# Side-chain changes in a minibinder for ATP synthase subunit delta

The target is ATP synthase subunit delta from Solitalea, possibly a single domain of it.

Target sequence: MSEIKIALRYAKSLLDLAKEQNNVEEINNDVKLFRDTVKANPQLRAVLANPIISGSDKKAVLHGLFASKMDKVTIAFFDLMINKSRESFLYATSKQFNELYNLLNGIVKAEVVSALALSEGNKQQLVSALEKELNKRVILNAKVNADLIGGFVLTVGDKQFDTTIAKQLNELKKNFMSNDFVAQL

Starting binder: DEDDDDDITQEELLEELREEYERISPSYRRVNAKRVLARLLRRVPDPEMYEALFALYKLLEEEDDDDDD

Folding the sequences together gives this model.
């Protein structure tokens, strides 16, 4: 719990400076690169968490990996977190930044699970319908679960629906089912 | 009322970030990473941390290398 609160405060400061510098998209790309690098190389997080390694050495490691690839704002942010002795929270901070970025940009994540893989046309129709109903950008993740008897299961956002969204999703499911050309398979 | 590490205001944190941003010199930092990792590799007694540092050292070598010096 306290890690999430710290991560959120630092992510907000990064987003706020990125807004001041008019480079939010570049910073979002940098934060994604950091997140992806840690996922592929968990050793980086272990090094950042090690109290024996000095702050100046941790800065040198991060700059060696990232300074040629990232914006000056992002590099300054790494230095800030090290100076505050919060560098072990960098990964959690990168995840909180993604959540703040999505909120800022009106982005909603949706997931569809179907018995058979959806065509790209069906995915685009679903994304377009969701964006029209929600008045927000939608990132759709499609999965297959062959154990479904038929149809699909659609989850929007954090599985939180209000009454308006639930009604609109039900109409969308009816429209999608009647317009879906699954029978052409 | 802001005495511990987490009690600085959000605006004070942003100001500290602005100060770090003004201090940055891009060319200064890329010079030292391999030398730092090599130094740490000589001193670290914990085998798991040695392997972690070595993996990062190899990652920097692959980046390119660098053919020119």
């Amino acid at each position: 719990m306290s890690e999430i609160k710290i991560a959120l405060r630092y992510a907000k400061s990064l987003l706020d400076l990125a807004k001041e510098q008019n480079n939010v998209e570049e910073i979002n790309n940098d934060v994604k690169l950091f997140r992806d690098t840690v996922k592929a190389n968990p050793q980086l997080r272990a090094v950042l968490a090690n109290p024996i390694i000095s702050g100046s050495d941790k800065k040198a490691v991060l700059h060696g990996l990232f300074a040629s690839k990232m914006d000056k704002v992002t590099i300054a942010f790494f230095d800030l977190m090290i100076n505050k002795s919060r560098e072990s929270f960098l990964y959690a901070t990168s995840k909180q930044f993604n959540e703040l970025y999505n909120l800022l940009n009106g982005i909603v994540k949706a997931e569809v699970v179907s018995a058979l893989a959806l065509s790209e046309g069906n995915k685009q129709q679903l994304v377009s319908a969701l964006e029209k109903e929600l008045n927000k950008r939608v990132i759709l993740n499609a999965k297959v679960n062959a154990d479904l008897i038929g149809g699909f299961v659609l989850t929007v956002g954090d599985k939180q629906f209000d009454t308006t969204i639930a009604k609109q999703l039900n109409e969308l499911k009816k429209n999608f089912m009647s317009n879906d050309f699954v029978a052409q398979l | 009322d802001e005495d511990d590490d987490d009690d600085i205001t959000q605006e004070e944190l942003l100001e500290e970030l602005r100060e770090e941003y003004e201090r940055i010199s891009p060319s200064y930092r890329r010079v030292n990473a391999k030398r730092v990792l090599a130094r740490l590799l000589r001193r670290v007694p914990d085998p798991e941390m040695y392997e972690a540092l070595f993996a990062l050292y190899k990652l920097l070598e692959e980046e390119d290398d660098d053919d020119d010096d």

None of these binders has been made or assayed, so all structures and effects on binding are predictions.

## The first helix and its partners across the interface

Candidate 1 makes the changes Gln10→Glu, Ala33→Glu, Ala55→Gly and Leu56→His, and is predicted to bind much more weakly than the starting design, our initial template. In the template, Gln10 of the first helix hydrogen-bonds to target Arg9, while Ala33 of the second grazes target Ala60 and Gly64. On the third helix, Ala55 rests on target Gln43, and Leu56 on target Leu44 and Val47. The candidate has no reliable pose, so any cause is conjecture, but glycine destabilizes helices and histidine suits a nonpolar patch poorly.

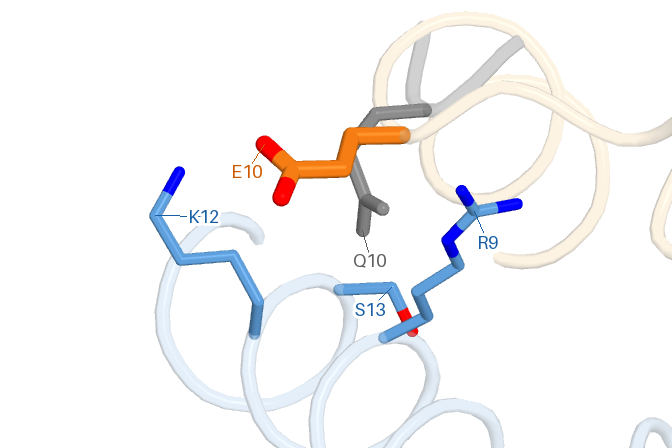
Gln10→Glu beside target Arg9, Lys12 and Ser13, with the old side chain gray, the new one orange and target residues blue. Here and below, any dashes link polar atoms that lie close in one sampled model; the text goes by what most predictions agree on, which may be fewer bonds.

Candidate 2 combines Asp6→His, Gln10→Leu, Ala33→Leu and Glu63→Gln, which are predicted to weaken binding. Leu10 lies against target Lys12 and Ser13 but loses the hydrogen bonds to Arg9. Near the binder's end, Gln63 gives up a salt bridge to target Lys69, and in the opening loop His6 has no lasting contact. Leu33 does gain packing on target Val61 and Gly64, but the individual effects cannot be separated.

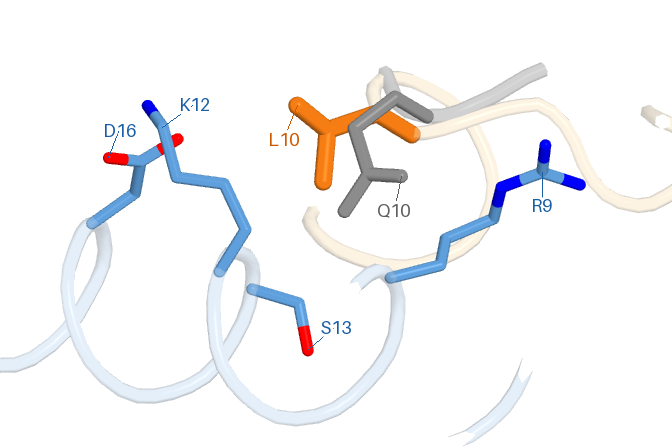
Gln10→Leu with target Arg9, Lys12, Ser13 and Asp16.

Candidate 3, with Leu14→Arg, Glu16→Gln, Glu20→Asp and Ala33→Glu, is predicted to bind far more weakly. Along the template's first helix, Leu14 packs on target Asp16 and Leu17, Glu16 pairs with target Lys84, and Glu20 hydrogen-bonds to target Asn83. No dependable pose emerges. Losing a nonpolar contact, neutralizing a salt bridge and shortening a hydrogen-bonding side chain could each contribute.

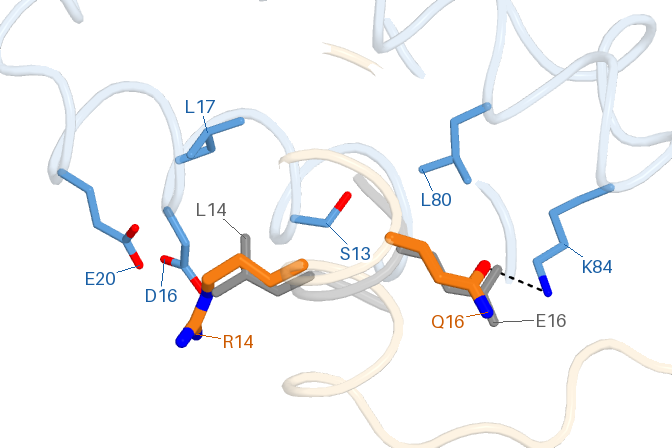
Leu14→Arg and Glu16→Gln near target Asp16, Leu17 and Lys84.

In candidate 4, Ile24→Gln and Glu63→Leu are predicted to strengthen binding. Gln24, in the loop after the first helix, retains isoleucine's packing on target Ile75 and Ala76 and adds a hydrogen bond to Asp79. Leu63 trades the salt bridge with target Lys69 for nonpolar contact with Leu65. Binder Arg30 also comes to meet target Gly64 and Ser68. Either change may be responsible, and both enter the template.

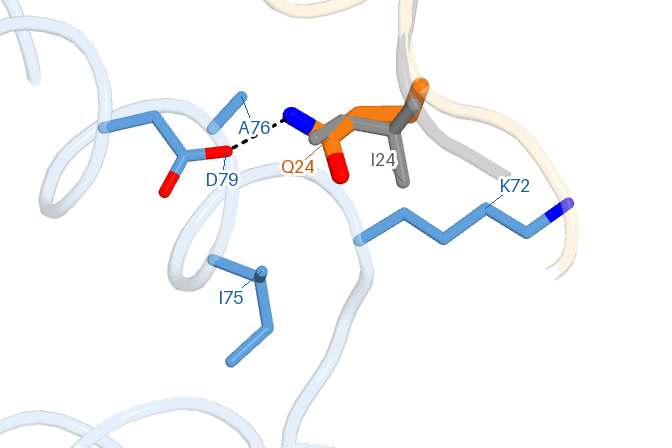
Ile24→Gln with target Lys72, Ile75, Ala76 and Asp79.

Candidate 5 carries Gln10→Thr and Arg18→Met, and is predicted to bind much more weakly. Methionine cannot reproduce the salt bridge from Arg18, on the first helix, to target Glu20. Threonine is shorter than glutamine and less comfortable in a helix. Without a credible pose, both remain possible explanations.

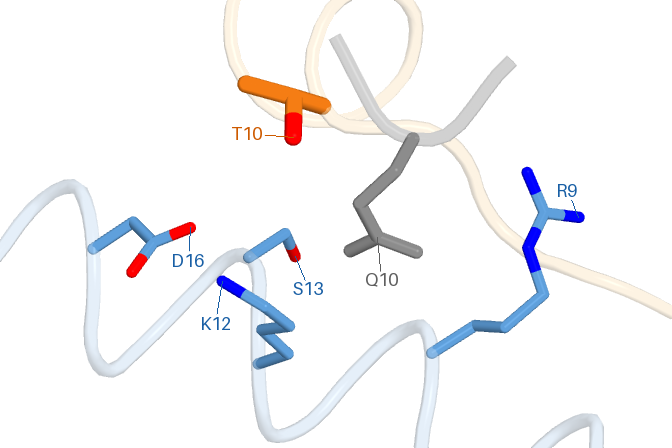
Gln10→Thr laid onto the template's pose, near target Arg9, Lys12, Ser13 and Asp16.

Candidate 6 introduces Glu16→Gly, Arg18→Lys, Leu40→Phe and Leu56→Phe, a set predicted to weaken binding greatly. Its placement is unresolved. Glycine removes the partner of target Lys84, and lysine preserves Arg18's charge but alters its geometry. Leu40, on the second helix, only brushes target Ile53 and Asp57, whereas Leu56 already fits against target Leu44 and Val47, where a rigid ring might cause crowding.

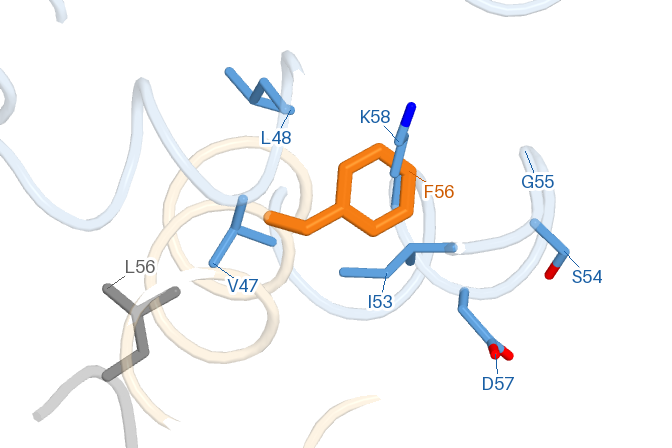
Leu56→Phe laid onto the template's pose, near target Val47, Leu48, Ile53 and Lys58.

With Asp5→Glu, Leu13→Asn, Ala55→Gln and Leu56→Ser, candidate 7 is predicted to bind far more weakly. The template's Asp5, in the opening loop, pairs with target Arg86, and Leu13 of the first helix packs on target Arg9, Tyr10 and Ser13. There is no trustworthy new pose. Replacing both leucines with smaller polar residues plausibly costs packing, though the longer side chains at 5 and 55 may also matter.

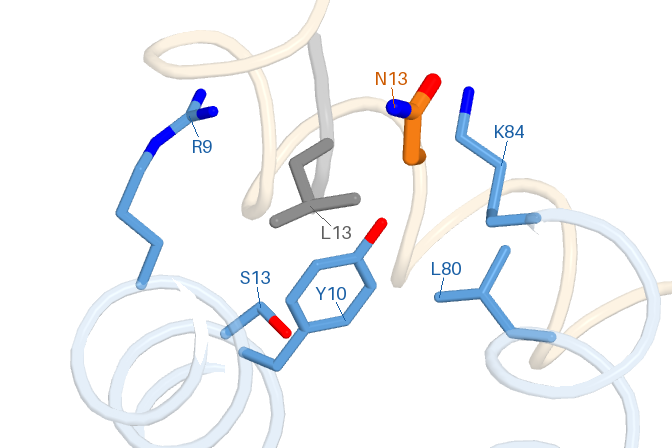
Leu13→Asn laid onto the template's pose, near target Arg9, Tyr10, Ser13 and Leu80.

## The connecting loop and the adjoining helices

Candidate 8 makes a single change, Ser27→Pro, and is predicted to bind more tightly. Serine in this loop between the first two helices has no persistent target contact, whereas proline packs on target His63 and Ala67. Binder Tyr28 gains contact with target Lys59 and a backbone hydrogen bond to His63, although Gln24 loses its bond to target Asp79. Proline's ring restricts the backbone and may hold the loop in a useful shape. This becomes the template.

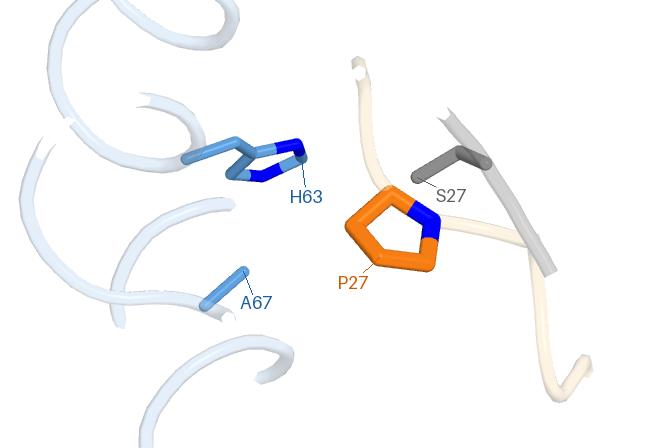
Ser27→Pro with target His63 and Ala67.

The changes in candidate 9, Leu17→Arg and Glu20→Asp, are predicted to weaken binding sharply. Binder Leu17, in the middle of the first helix, sits against target Ser13, Leu17, Phe77 and Leu80. No convincing pose is found, but burying a charge on this largely hydrophobic surface would probably be costly. Aspartate at 20 may also fall short of target Asn83.

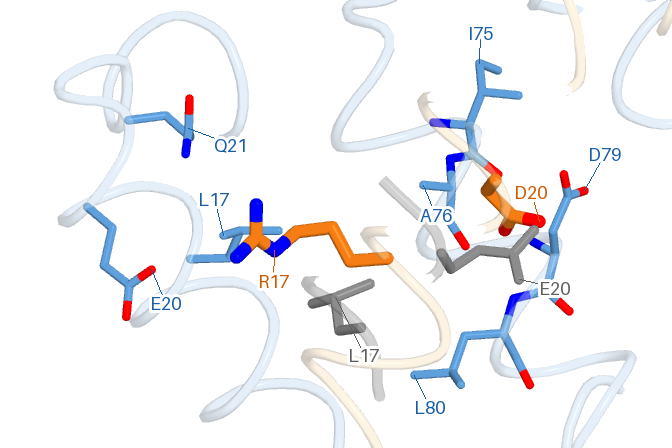
Leu17→Arg and Glu20→Asp laid onto the template's pose, near target Leu17, Ala76, Asp79 and Leu80.

Candidate 10 has Gln10→Ala alone and is predicted to bind about as well as the template, which stays. Alanine still touches target Lys12 but loses the hydrogen bonds to Arg9, while binder Asp6 picks up a backbone bond to that arginine. Glutamine's bonds therefore look dispensable, and their loss alone is unlikely to explain candidates 1, 2 and 5.

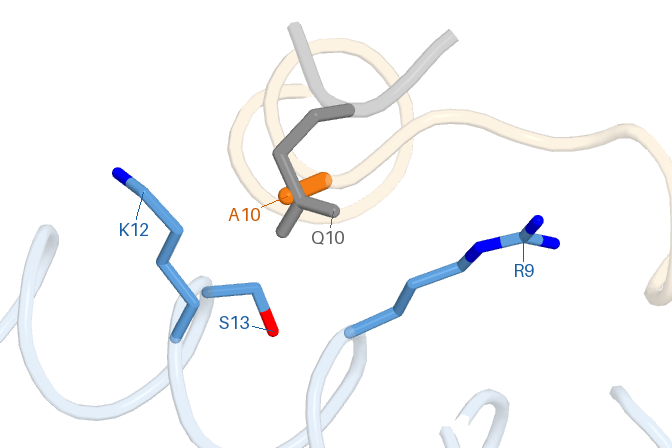
Gln10→Ala with target Arg9, Lys12 and Ser13.

Candidate 11 brings together Asp4→Trp, Arg18→Val, Tyr28→Ser and Ala52→Met, and is predicted to bind much more weakly. In the template, Tyr28 lies across target Lys59, Ala60 and His63, a span serine could hardly cover. Valine also forfeits Arg18's salt bridge. Asp4 in the opening loop merely skims target Lys5, and Ala52 on the third helix touches target Gln43. With the new pose undetermined, no single change can be blamed.

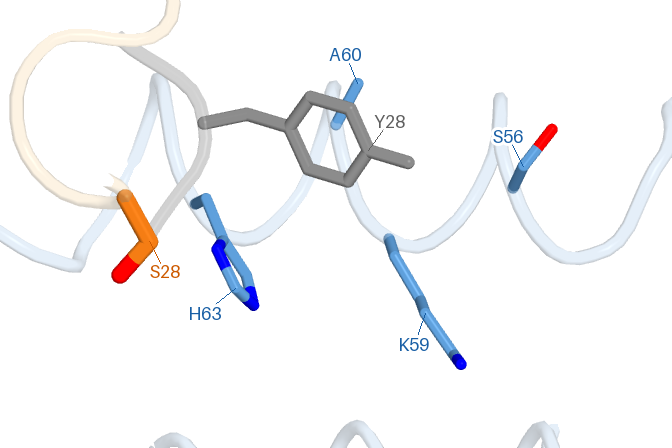
Tyr28→Ser near target Ser56, Lys59, Ala60 and His63.

Candidate 12 contains Asp3→Lys, Leu17→Phe, Asn32→Glu and Ala52→Asn, which together are predicted to strengthen binding. Phe17 keeps leucine's partners and extends to target Leu14 and Ala76. Asn52 touches target Gln43 as alanine did, while Lys3 in the opening loop and Glu32 on the second helix make no sustained contact. Binder Asp4 gains a salt bridge to target Arg86. Fuller hydrophobic packing by the ring is a plausible cause, though it is not isolated. All four changes pass into the template.

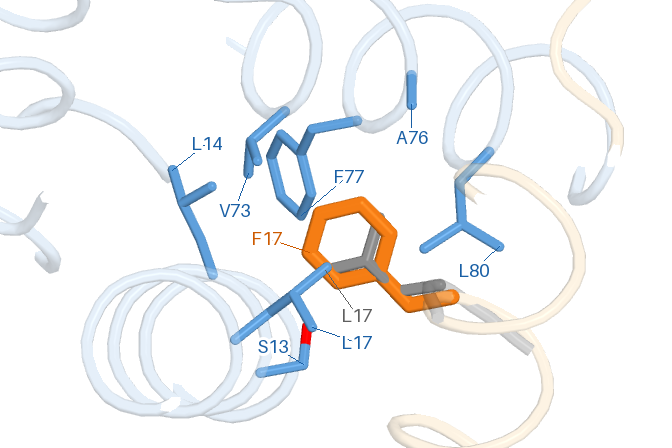
Leu17→Phe among target Ser13, Leu14, Leu17, Ala76, Phe77 and Leu80.

## Along the helical surfaces

In candidate 13, Lys58→Glu is predicted to leave binding essentially unchanged. Neither side chain at this third-helix position engages the target, which probably explains why reversing the charge matters so little. The template keeps lysine.

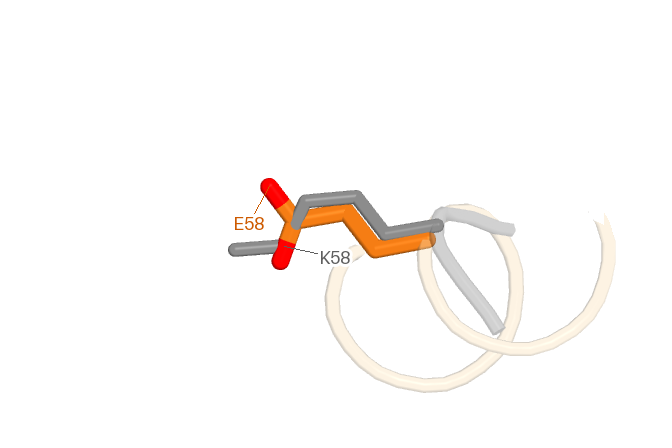
Lys58→Glu, with no target residue close enough to draw.

Candidate 14, Arg43→Glu, is predicted to bind about as tightly as the template and is not adopted. This second-helix position has no regular target partner before or after. The salt bridge from binder Asp4 to target Arg86 disappears, suggesting that it contributes little.

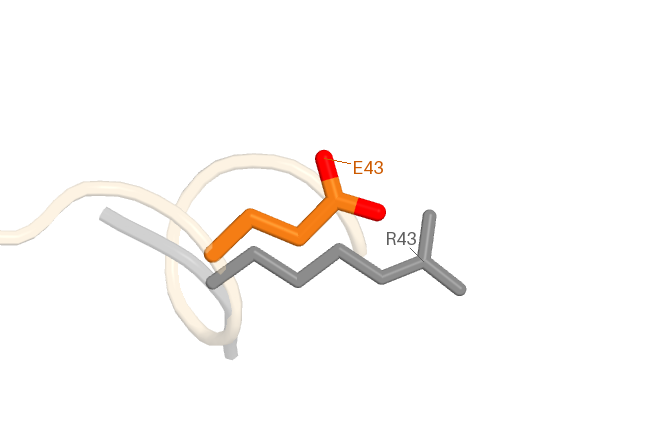
Arg43→Glu, with no target residue within drawing range.

Candidate 15 pairs Leu53→Asn with Leu60→Asn and is predicted to bind far more weakly. On the third helix, Leu53 packs on target Val47, and Leu60 on target Gly64 and Leu65. Neither asparagine maintains contact. A short polar amide is a poor substitute on these nonpolar surfaces and may also destabilize the helix, though the share of each change is unknown.

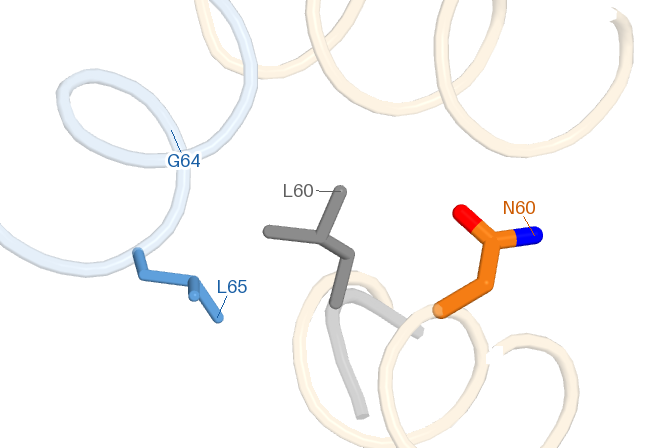
Leu60→Asn with target Gly64 and Leu65.

For candidate 16, Gln10→Ala and Glu20→Gln are predicted to make little difference to binding, and the template is retained. Ala10 has no steady contact here. Gln20 preserves packing on target Ala76, Asp79 and Leu80 and the hydrogen bond to Asn83, while removing a negative charge beside Asp79. That relief brings no evident gain, so reach may matter more than charge at this position.

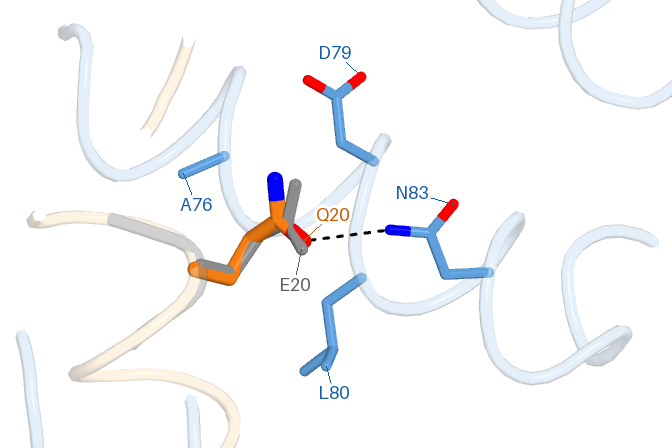
Glu20→Gln with target Ala76, Asp79, Leu80 and Asn83.

## What the target asks of a binder

The best design is candidate 12, which is predicted to bind much more tightly than the start and has a confidently modelled interface. It carries Asp3→Lys, Leu17→Phe, Ile24→Gln, Ser27→Pro, Asn32→Glu, Ala52→Asn and Glu63→Leu.

Final binder: DEKDDDDITQEELLEEFREEYERQSPPYRRVEAKRVLARLLRRVPDPEMYENLFALYKLLEELDDDDDD

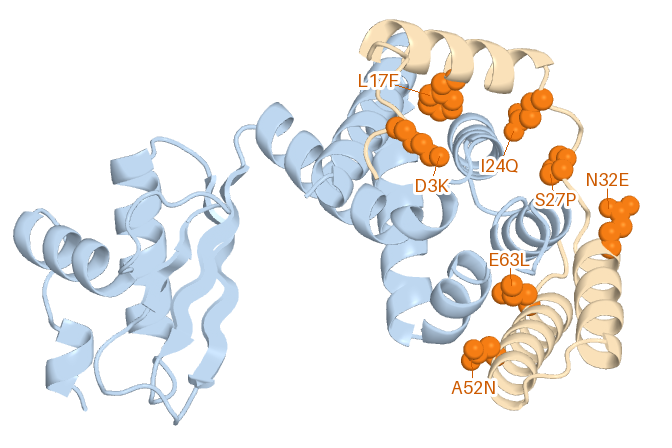
The whole final complex, with the target pale blue, the binder pale orange and side chains that differ from the start as orange spheres.

The predictions favor hydrophobic packing from the binder's first and third helices. On the first, Leu13, Leu14, Phe17 and Tyr21 cover the target surface around Tyr10, Leu17, Phe77 and Leu80. On the third, leucines at 53, 56, 60 and 63 meet target Leu44, Val47 and Leu65. Between them, proline at 27 has the clearest individual support, with binder Tyr28 beside it on target His63.

Around this packing, the favored designs keep binder Glu16 opposite target Lys84, Arg18 opposite target Glu20, and Asp5 opposite target Arg86, although none of these pairs is examined alone. Binder position 20 accepts glutamate or glutamine, and glutamine suits 24. Position 10 tolerates alanine, and 43 and 58 tolerate charge reversal.

The predictions argue against polar or charged replacements at binder positions 13, 14, 17, 53, 56 and 60, and against shortening Glu20 or Tyr28, replacing Arg18 or enlarging Leu56. These cautions all come from combined changes, so they are firmer as a pattern than at any one position.